# Side-chain swaps in a minibinder for a PqqD family protein

The target is a PqqD family protein from Bacillota.

Target sequence: MERFFVQKDDVMTFPIENGEALHNLINDEYFSLEEGLSTMIWDSLDGSISVEGIIDMISDQYQMDKSIVEKDTKDFINNLFENGLIEQIDK

Starting binder sequence: QAGIKKWEDLKRAGRKMPKKDRDEYRKNPEYVALKKRWIALAIKYEEEGEDEEILEELEEIEEEIEELEEEIEEEIAAAQ

This is the structural model for those sequences.
């Protein structure tokens, strides 16, 4: 079953020198993502691509072992979810 | 490989967060531009050992943000 996520409306994204900064307006928490895999995943979380689609995209682009990409991507997305930065949507 | 870093020390002005009218702030282009500059410098300040020139810039931006927040709150109050 494919899962879809979207950045929460109250989370603002700001480009910074080596990545992106995130600001959660609800609780005034701040985060940063390094430019590369982290920002690519975050920027793709607009509800248009599933977690599985993101894994395929990364595996193809970087020619990486899909099982390694899967674990890394799911762990990262779980961290975003646990920090209240994304929400799951029904498709 | 992919990771997220939380910045505990950047929560300095949490009491000024506009909880009831977040759209009035989030969609205000002047507020967004000031916050963007502030965040970039605040992270740099923490990473580069609390440089005095960066601190001066942060303080100037914080004053501009505070003034804008007051203007936004006045406009919200006047519209009620």
């Amino acid at each position: 079953m494919e899962r879809f996520f979207v950045q929460k409306d109250d989370v603002m994204t700001f480009p910074i020198e080596n990545g992106e900064a995130l600001h959660n307006l609800i609780n005034d928490e701040y985060f940063s993502l390094e430019e590369g895999l982290s920002t690519m995943i975050w920027d793709s979380l607009d509800g248009s691509i599933s977690v599985e689609g993101i894994i395929d995209m990364i595996s193809d682009q970087y020619q990486m072992d899909k099982s390694i990409v899967e674990k890394d991507t799911k762990d990262f997305i779980n961290n975003l979810f646990e920090n209240g930065l994304i929400e799951q949507i029904d498709k | 490989q992919a990771g997220i870093k939380k910045w505990e020390d950047l929560k300095r002005a949490g009491r000024k967060m506009p909880k009831k009218d977040r759209d009035e702030y989030r969609k205000n282009p002047e507020y967004v531009a000031l916050k963007k500059r502030w965040i970039a410098l605040a992270i740099k300040y923490e990473e580069e050992g609390e440089d005095e020139e960066i601190l001066e810039e942060l303080e100037e931006i914080e004053e501009e943000i505070e003034e804008l927040e007051e203007e936004i709150e006045e406009e919200i109050a006047a519209a009620q």

All structures and binding outcomes here are computed predictions, and none was measured in an assay.

## G14R

With G14R, predicted affinity for the target stayed put, and the swap was not kept. Binder Gly14, in a loop, only grazed the target's Asp28. Arginine could in principle pair with that acid, but it made equally little contact.

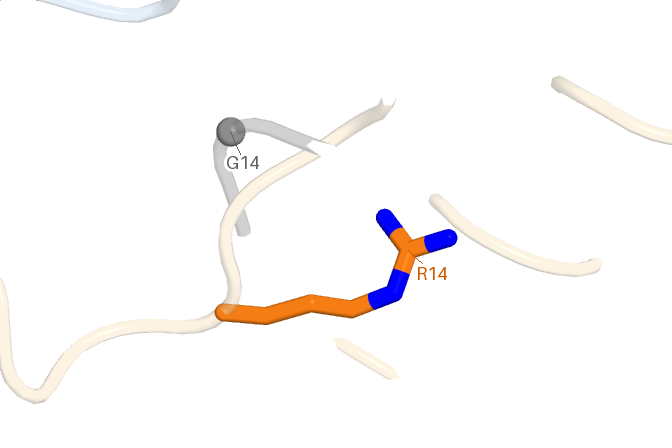
G14R is shown with the old binder laid onto the new pose, old in gray and new in orange, with no target residue (blue in the close-ups) near enough to draw. Here and below, any dashes link polar atoms that lie close in one sampled model; only those that persist from model to model count as bonds in the text.

## Q1T + R26H

My read on Q1T + R26H was probably no real difference in predicted affinity, so neither was retained. At the binder's tip, Gln1 had rested against target Asp72, which threonine merely brushed. In the first helix, Arg26 had hydrogen-bonded to the backbone of target Asp9, formed a salt bridge with Asp10 and touched Met12. Histidine kept only Met12, although binder Arg22 gained contact with Asp10, perhaps compensating.

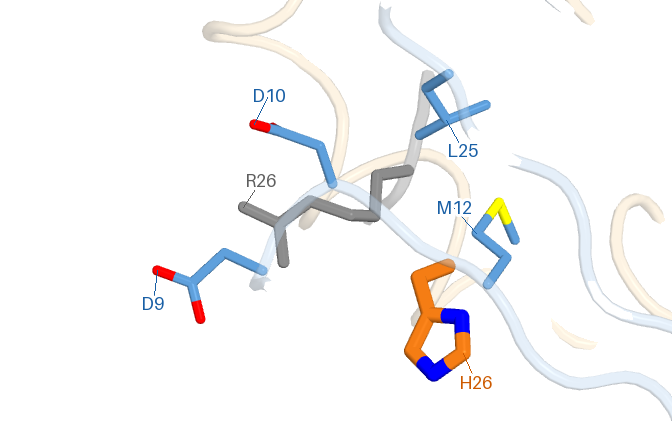
R26H is shown with target Asp9, Asp10, Met12 and Leu25.

## A40L

The A40L variant was predicted to bind about as tightly as the starting design, which remained the best so far. In the binder's second helix, leucine settled against target Ile16, which alanine had hardly reached. The added hydrophobic contact apparently counted for little.

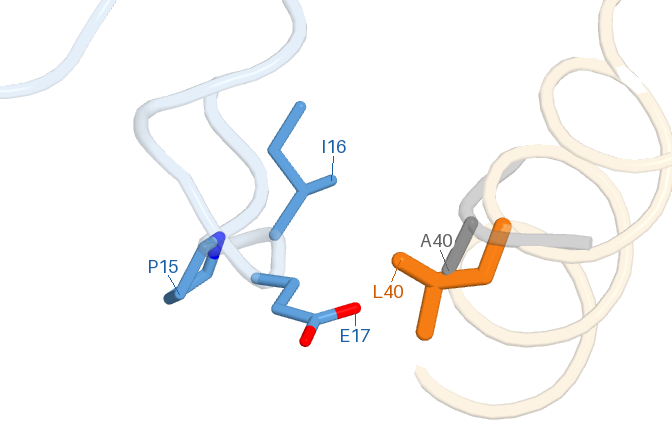
A40L is shown with target Pro15, Ile16 and Glu17.

## I39Q

Adding I39Q to the binder was expected to make binding far weaker, and it was dropped. Ile39, in the second helix, had lain against the target's Phe14 and Tyr30. The variant could not be placed reliably, so its contacts are unknown, but a polar amide plausibly suits those aromatic rings poorly.

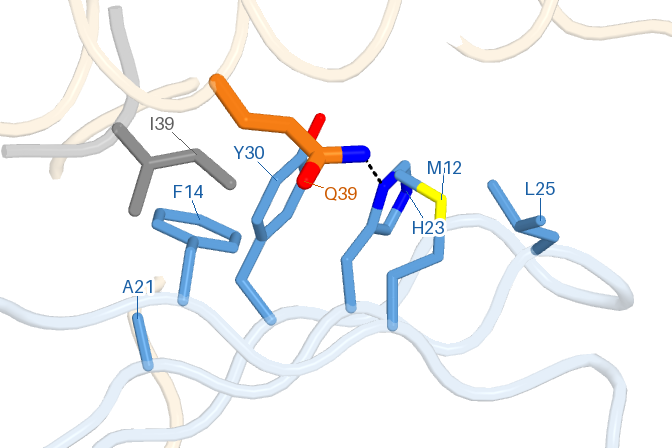
I39Q is shown with target residues including Phe14, His23 and Tyr30.

## Q1K + I4M

Carrying Q1K + I4M, the binder formed a modelled interaction about as strong as that of the best design so far, which stood. Lys1 touched target Asp72 as glutamine had. In the same loop, Met4 kept isoleucine's contacts with target Phe31 and Leu33 and also reached Asn79, Leu80, Asn83 and Leu85. The wider footprint brought the pair no evident benefit.

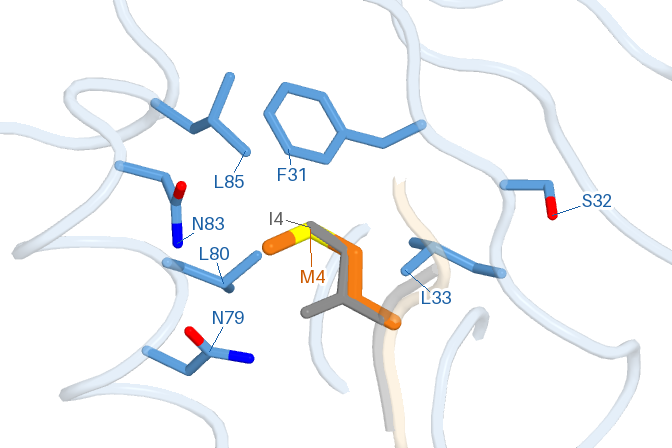
I4M is shown with target residues including Phe31, Leu33, Leu80 and Leu85.

## R22Q

With R22Q, computed affinity hardly moved, and arginine stayed. Both side chains leaned from the binder's first helix onto target Leu25. That contact probably used their carbon stems and had no need of a charge.

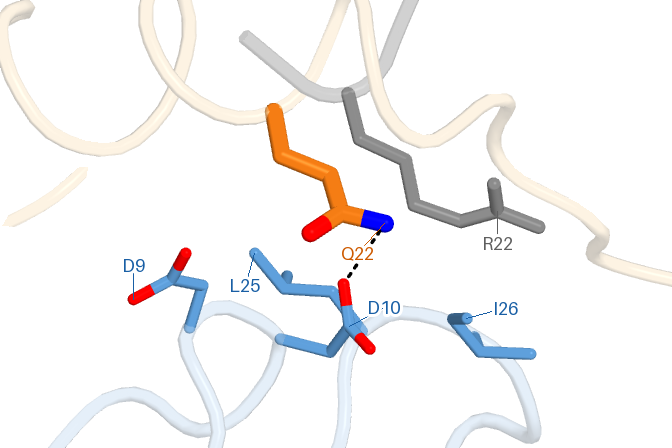
R22Q is shown with target Asp9, Asp10, Leu25 and Ile26.

## K6N

I read K6N as a large loss in predicted affinity, and it went no further. Lys6 sat in the binder strand that paired with the target's strand around Tyr30 and Ser32. It lay against target Phe31 and formed a salt bridge with Glu29. No trustworthy pose emerged with asparagine, which is short, uncharged and probably unable to do either job well.

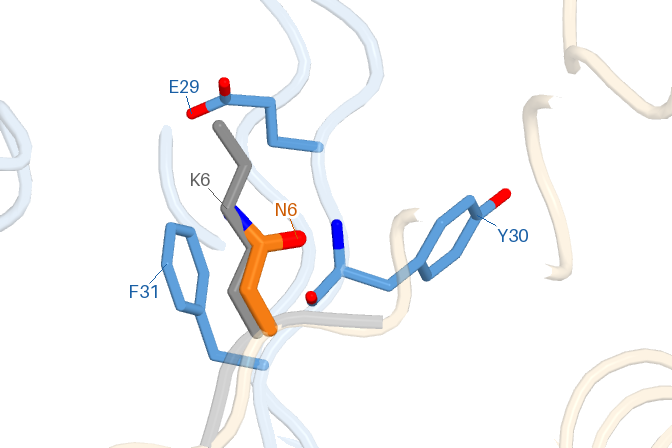
K6N is shown with target Glu29, Tyr30 and Phe31.

## Y31W

The modelled complex with the Y31W variant was tighter than with the starting design, making it the best design so far. Tyr31, in the binder's second helix, had no consistent contact with the target. Tryptophan reached target Met12, and binder Arg26 gained a salt bridge with target Asp9. The larger ring likely helped by covering the hydrophobic methionine side chain.

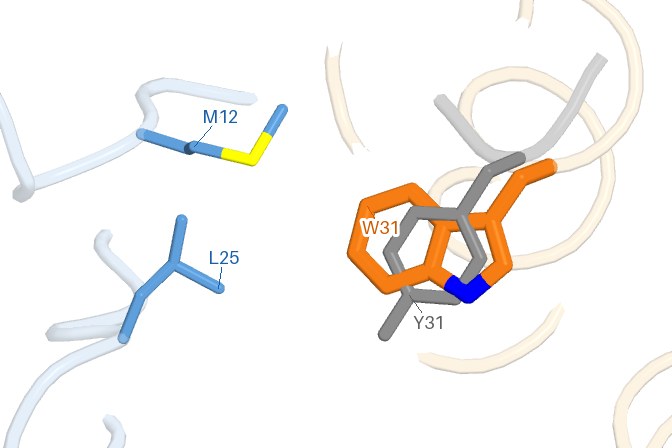
Y31W is shown with target Met12 and Leu25.

## R26F + A40S

Adding R26F + A40S was predicted to weaken binding greatly, so the Y31W design stood. Binder Phe26 still touched target Met12 but lost arginine's hydrogen bond to Asp9 and salt bridges with Asp9 and Asp10. Ser40, like alanine, only skimmed target Ile16. The contacts cast suspicion on position 26, though this variant could not separate the swaps.

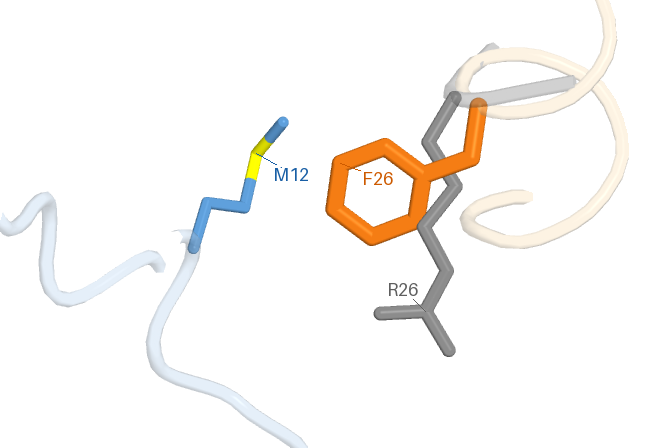
R26F is shown with target Met12, the old binder laid onto the new pose.

## R12E

Carrying R12E, the binder was predicted to hold the target about as well as the best design so far, and the swap was left behind. Arg12, in a binder loop, had formed a salt bridge with target Asp28, whereas glutamate made no lasting contact. That bridge seemed dispensable, although new contacts from binder Trp31 and Ile43 to target Leu25 and Ile16, respectively, may have offset its loss.

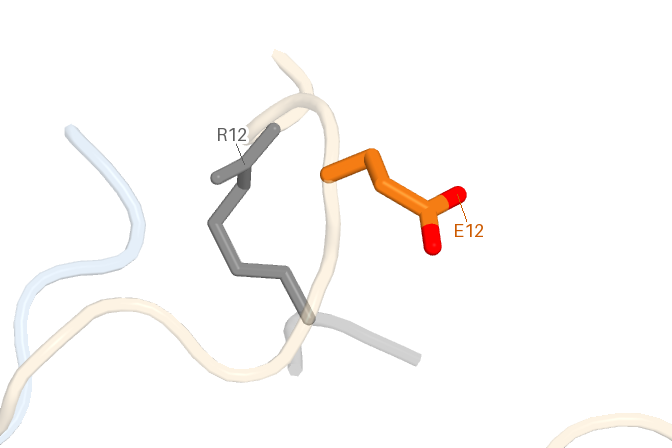
R12E is shown with the old binder laid onto the new pose and no target residue near enough to draw.

## I4Q

With I4Q, predicted affinity fell, so isoleucine remained. Binder Gln4 still touched target Phe31 and Leu33 and added Phe76. These neighbors are all hydrophobic, and an amide among them probably gave up hydrogen bonds to water without finding replacements.

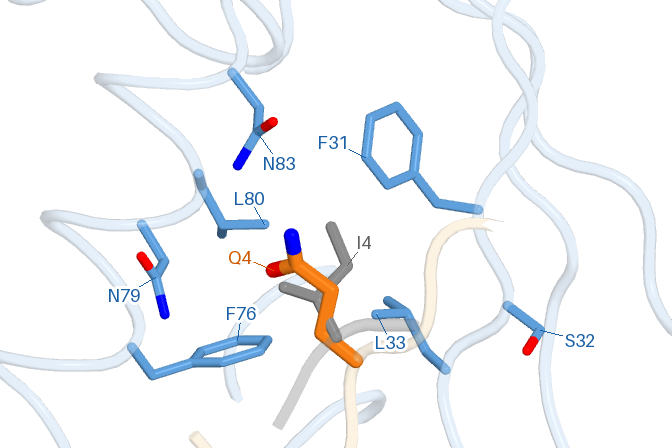
I4Q is shown with target residues including Phe31, Leu33 and Phe76.

## I39M

My read on I39M was a steep drop in predicted affinity, and it was discarded. Methionine kept isoleucine's contacts with target Phe14 and Tyr30 and extended to Ala21 and His23, so the contacts alone did not explain the loss. Since glutamine also fared badly, the site may need isoleucine's compact, branched shape as well as its hydrophobicity.

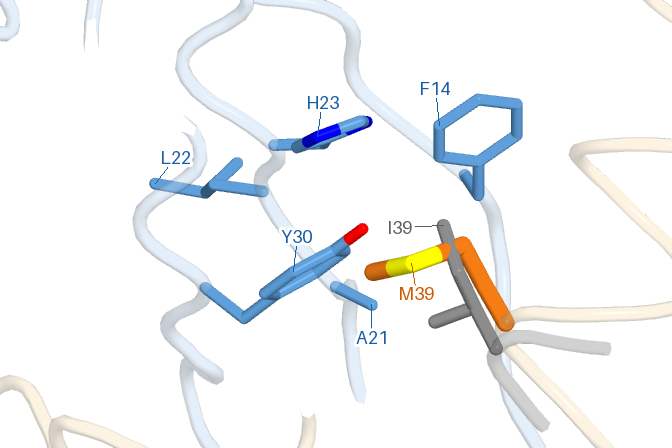
I39M is shown with target residues including Phe14, Ala21, His23 and Tyr30.

## K6I + L10Y

The K6I + L10Y variant was predicted to bind far less tightly than the best design so far and was set aside. Binder Lys6 had engaged target Glu29 and Phe31, while Leu10, in the following loop, had touched Tyr30. The new pose was too uncertain to interpret. Losing the lysine's salt bridge would fit the K6N result, but the tyrosine could also have contributed.

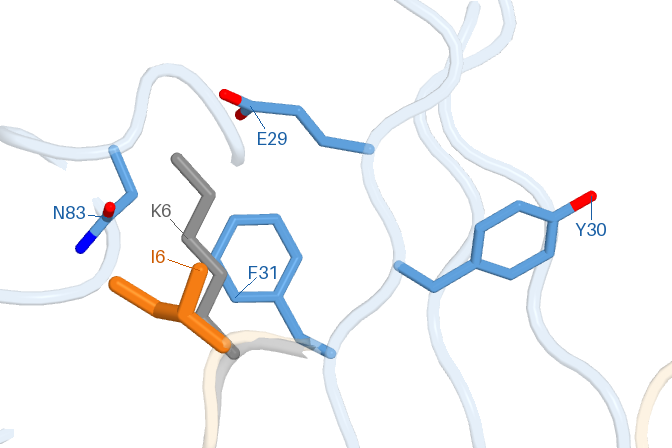
K6I is shown with target Glu29, Tyr30, Phe31 and Asn83.

## I4L

Adding I4L made essentially no difference to predicted binding, and it was not adopted. Like methionine, leucine held on to target Phe31 and Leu33 while reaching Asn79, Leu80, Asn83 and Leu85. Set beside glutamine, this suggested that hydrophobic character mattered more at binder position 4 than exact shape or reach.

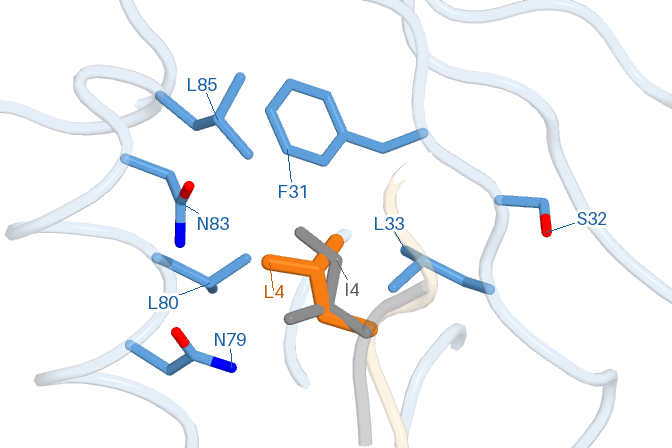
I4L is shown with target residues including Phe31, Leu33, Leu80 and Leu85.

## K35L

Carrying K35L, the binder roughly matched the best design so far in predicted binding strength, and lysine stayed. From the second helix, Lys35 had touched target Phe14 and His23 and hydrogen-bonded to Tyr30. Leucine kept only Phe14, implying that the hydrogen bond was not essential.

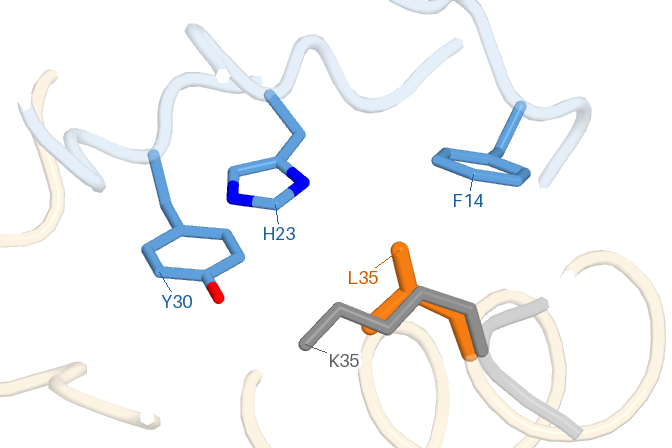
K35L is shown with target Phe14, His23 and Tyr30.

## R26Y

With R26Y, predicted affinity fell sharply, and the swap was rejected. Binder Tyr26 retained target Met12 but lost every interaction with Asp9 and Asp10, this time with no second swap to share the blame. Lost charge may not be the whole explanation, because histidine had been tolerated in the starting design alongside Q1T. The bulkier rings of tyrosine and phenylalanine may also fit poorly, particularly with binder Trp31 now on Met12.

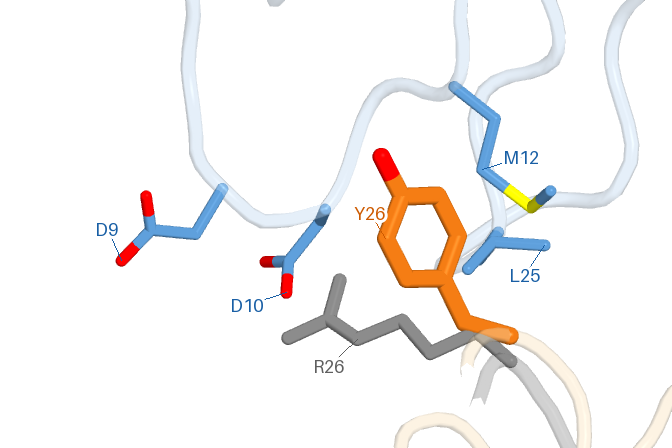
R26Y is shown with target Asp9, Asp10, Met12 and Leu25.

## L10M

I read L10M as a gain in predicted affinity, and it joined Y31W in the best design so far. Methionine lay against target Tyr30 just as leucine had. Elsewhere, binder Lys11 regained contact with target Asp28, while Arg26 lost its salt bridge to Asp10. These mixed changes did not clearly explain the gain, though flexible methionine may have settled better on the ring.

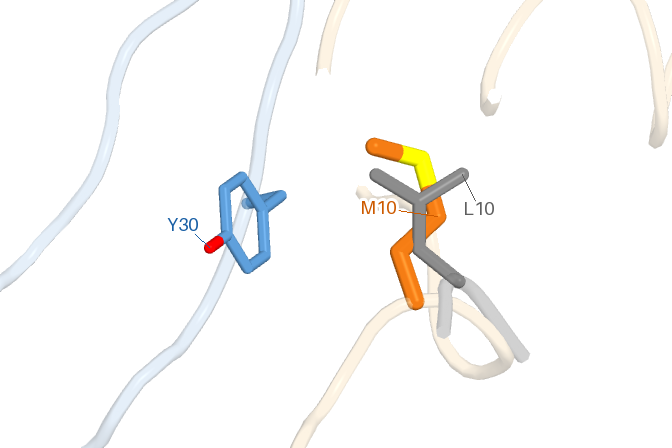
L10M is shown with target Tyr30.

## A13S + R26K

The complex with the A13S + R26K variant was computed to be tighter than with the best design so far, and both swaps were carried forward. Neither alanine nor serine at binder loop position 13 held a steady target contact. Lys26 kept arginine's contact with target Met12 and hydrogen bond to the Asp9 backbone, restored salt bridges with Asp9 and Asp10, and reached Leu25. Binder Lys11 also gained a hydrogen bond to the backbone of target Asn27.

A slender, positive side chain suits that acidic loop, but serine might have helped indirectly, so the credit belongs to the pair.

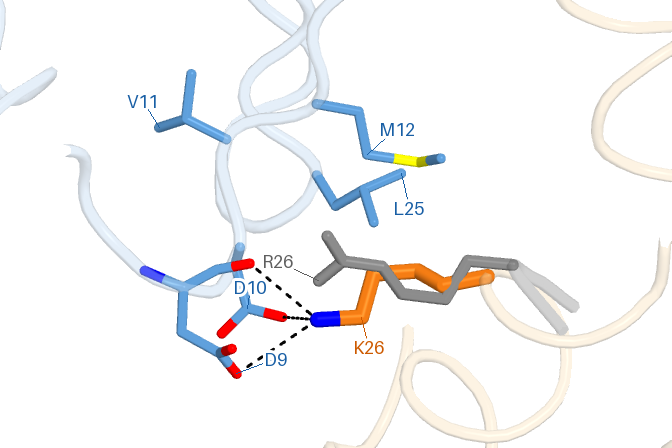
R26K is shown with target residues including Asp9, Asp10, Met12 and Leu25.

## Q1N

Adding Q1N left predicted binding about the same, so glutamine stayed. Asparagine touched target Asp72 as glutamine had. Together with the threonine and lysine variants, this suggested that the binder's tip was undemanding.

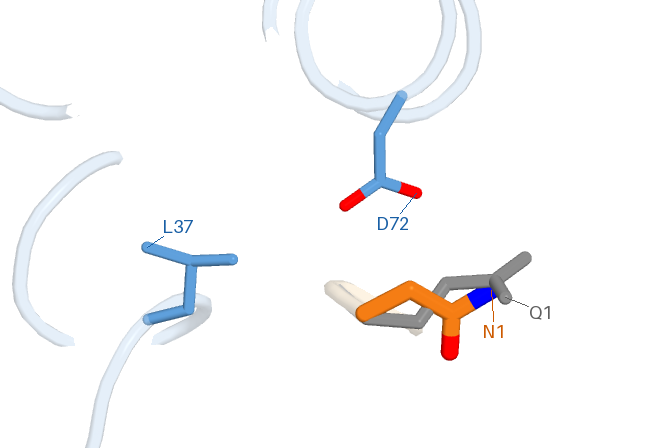
Q1N is shown with target Leu37 and Asp72.

## The final design

The best design overall carried L10M + A13S + R26K + Y31W. It was predicted to bind far more tightly than the starting design, with a confidently modelled interface.

Final binder sequence: QAGIKKWEDMKRSGRKMPKKDRDEYKKNPEWVALKKRWIALAIKYEEEGEDEEILEELEEIEEEIEELEEEIEEEIAAAQ

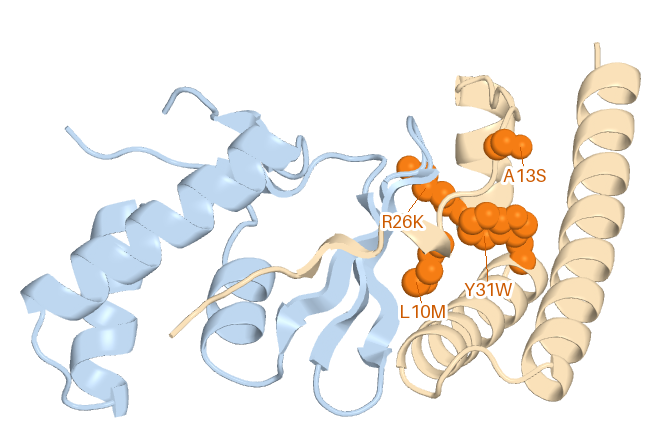
The whole final complex is shown with the target in pale blue, the binder in pale orange and the side chains that differ from the start as orange spheres.

## What this target wants from a binder

The predictions favor a short binder strand whose Lys5 and Trp7 pair, backbone to backbone, with target Ser32 and Tyr30. Those residues were never varied. Between them, position 6 appears to need a long, positive side chain spanning target Phe31 and Glu29. Position 4 prefers a hydrophobic residue against target Phe31 and Leu33, whether isoleucine, leucine or methionine.

On the target's aromatic and hydrophobic surfaces, the predictions favor binder Ile39 against Phe14 and Tyr30, Met10 against Tyr30, and Trp31 against Met12 and Leu25. Facing the target's Asp9 and Asp10, binder position 26 does well with arginine or lysine, the latter tested only with Ser13. Binder positions 1, 12, 14, 22, 35 and 40 each tolerated a swap.

The predictions argue against glutamine at binder position 4, removing Lys6, tyrosine or probably phenylalanine at position 26, and glutamine or methionine at position 39. They also caution against adding contacts for their own sake, since Leu4, Leu40 and Met39 all touched more of the target without improving predicted binding.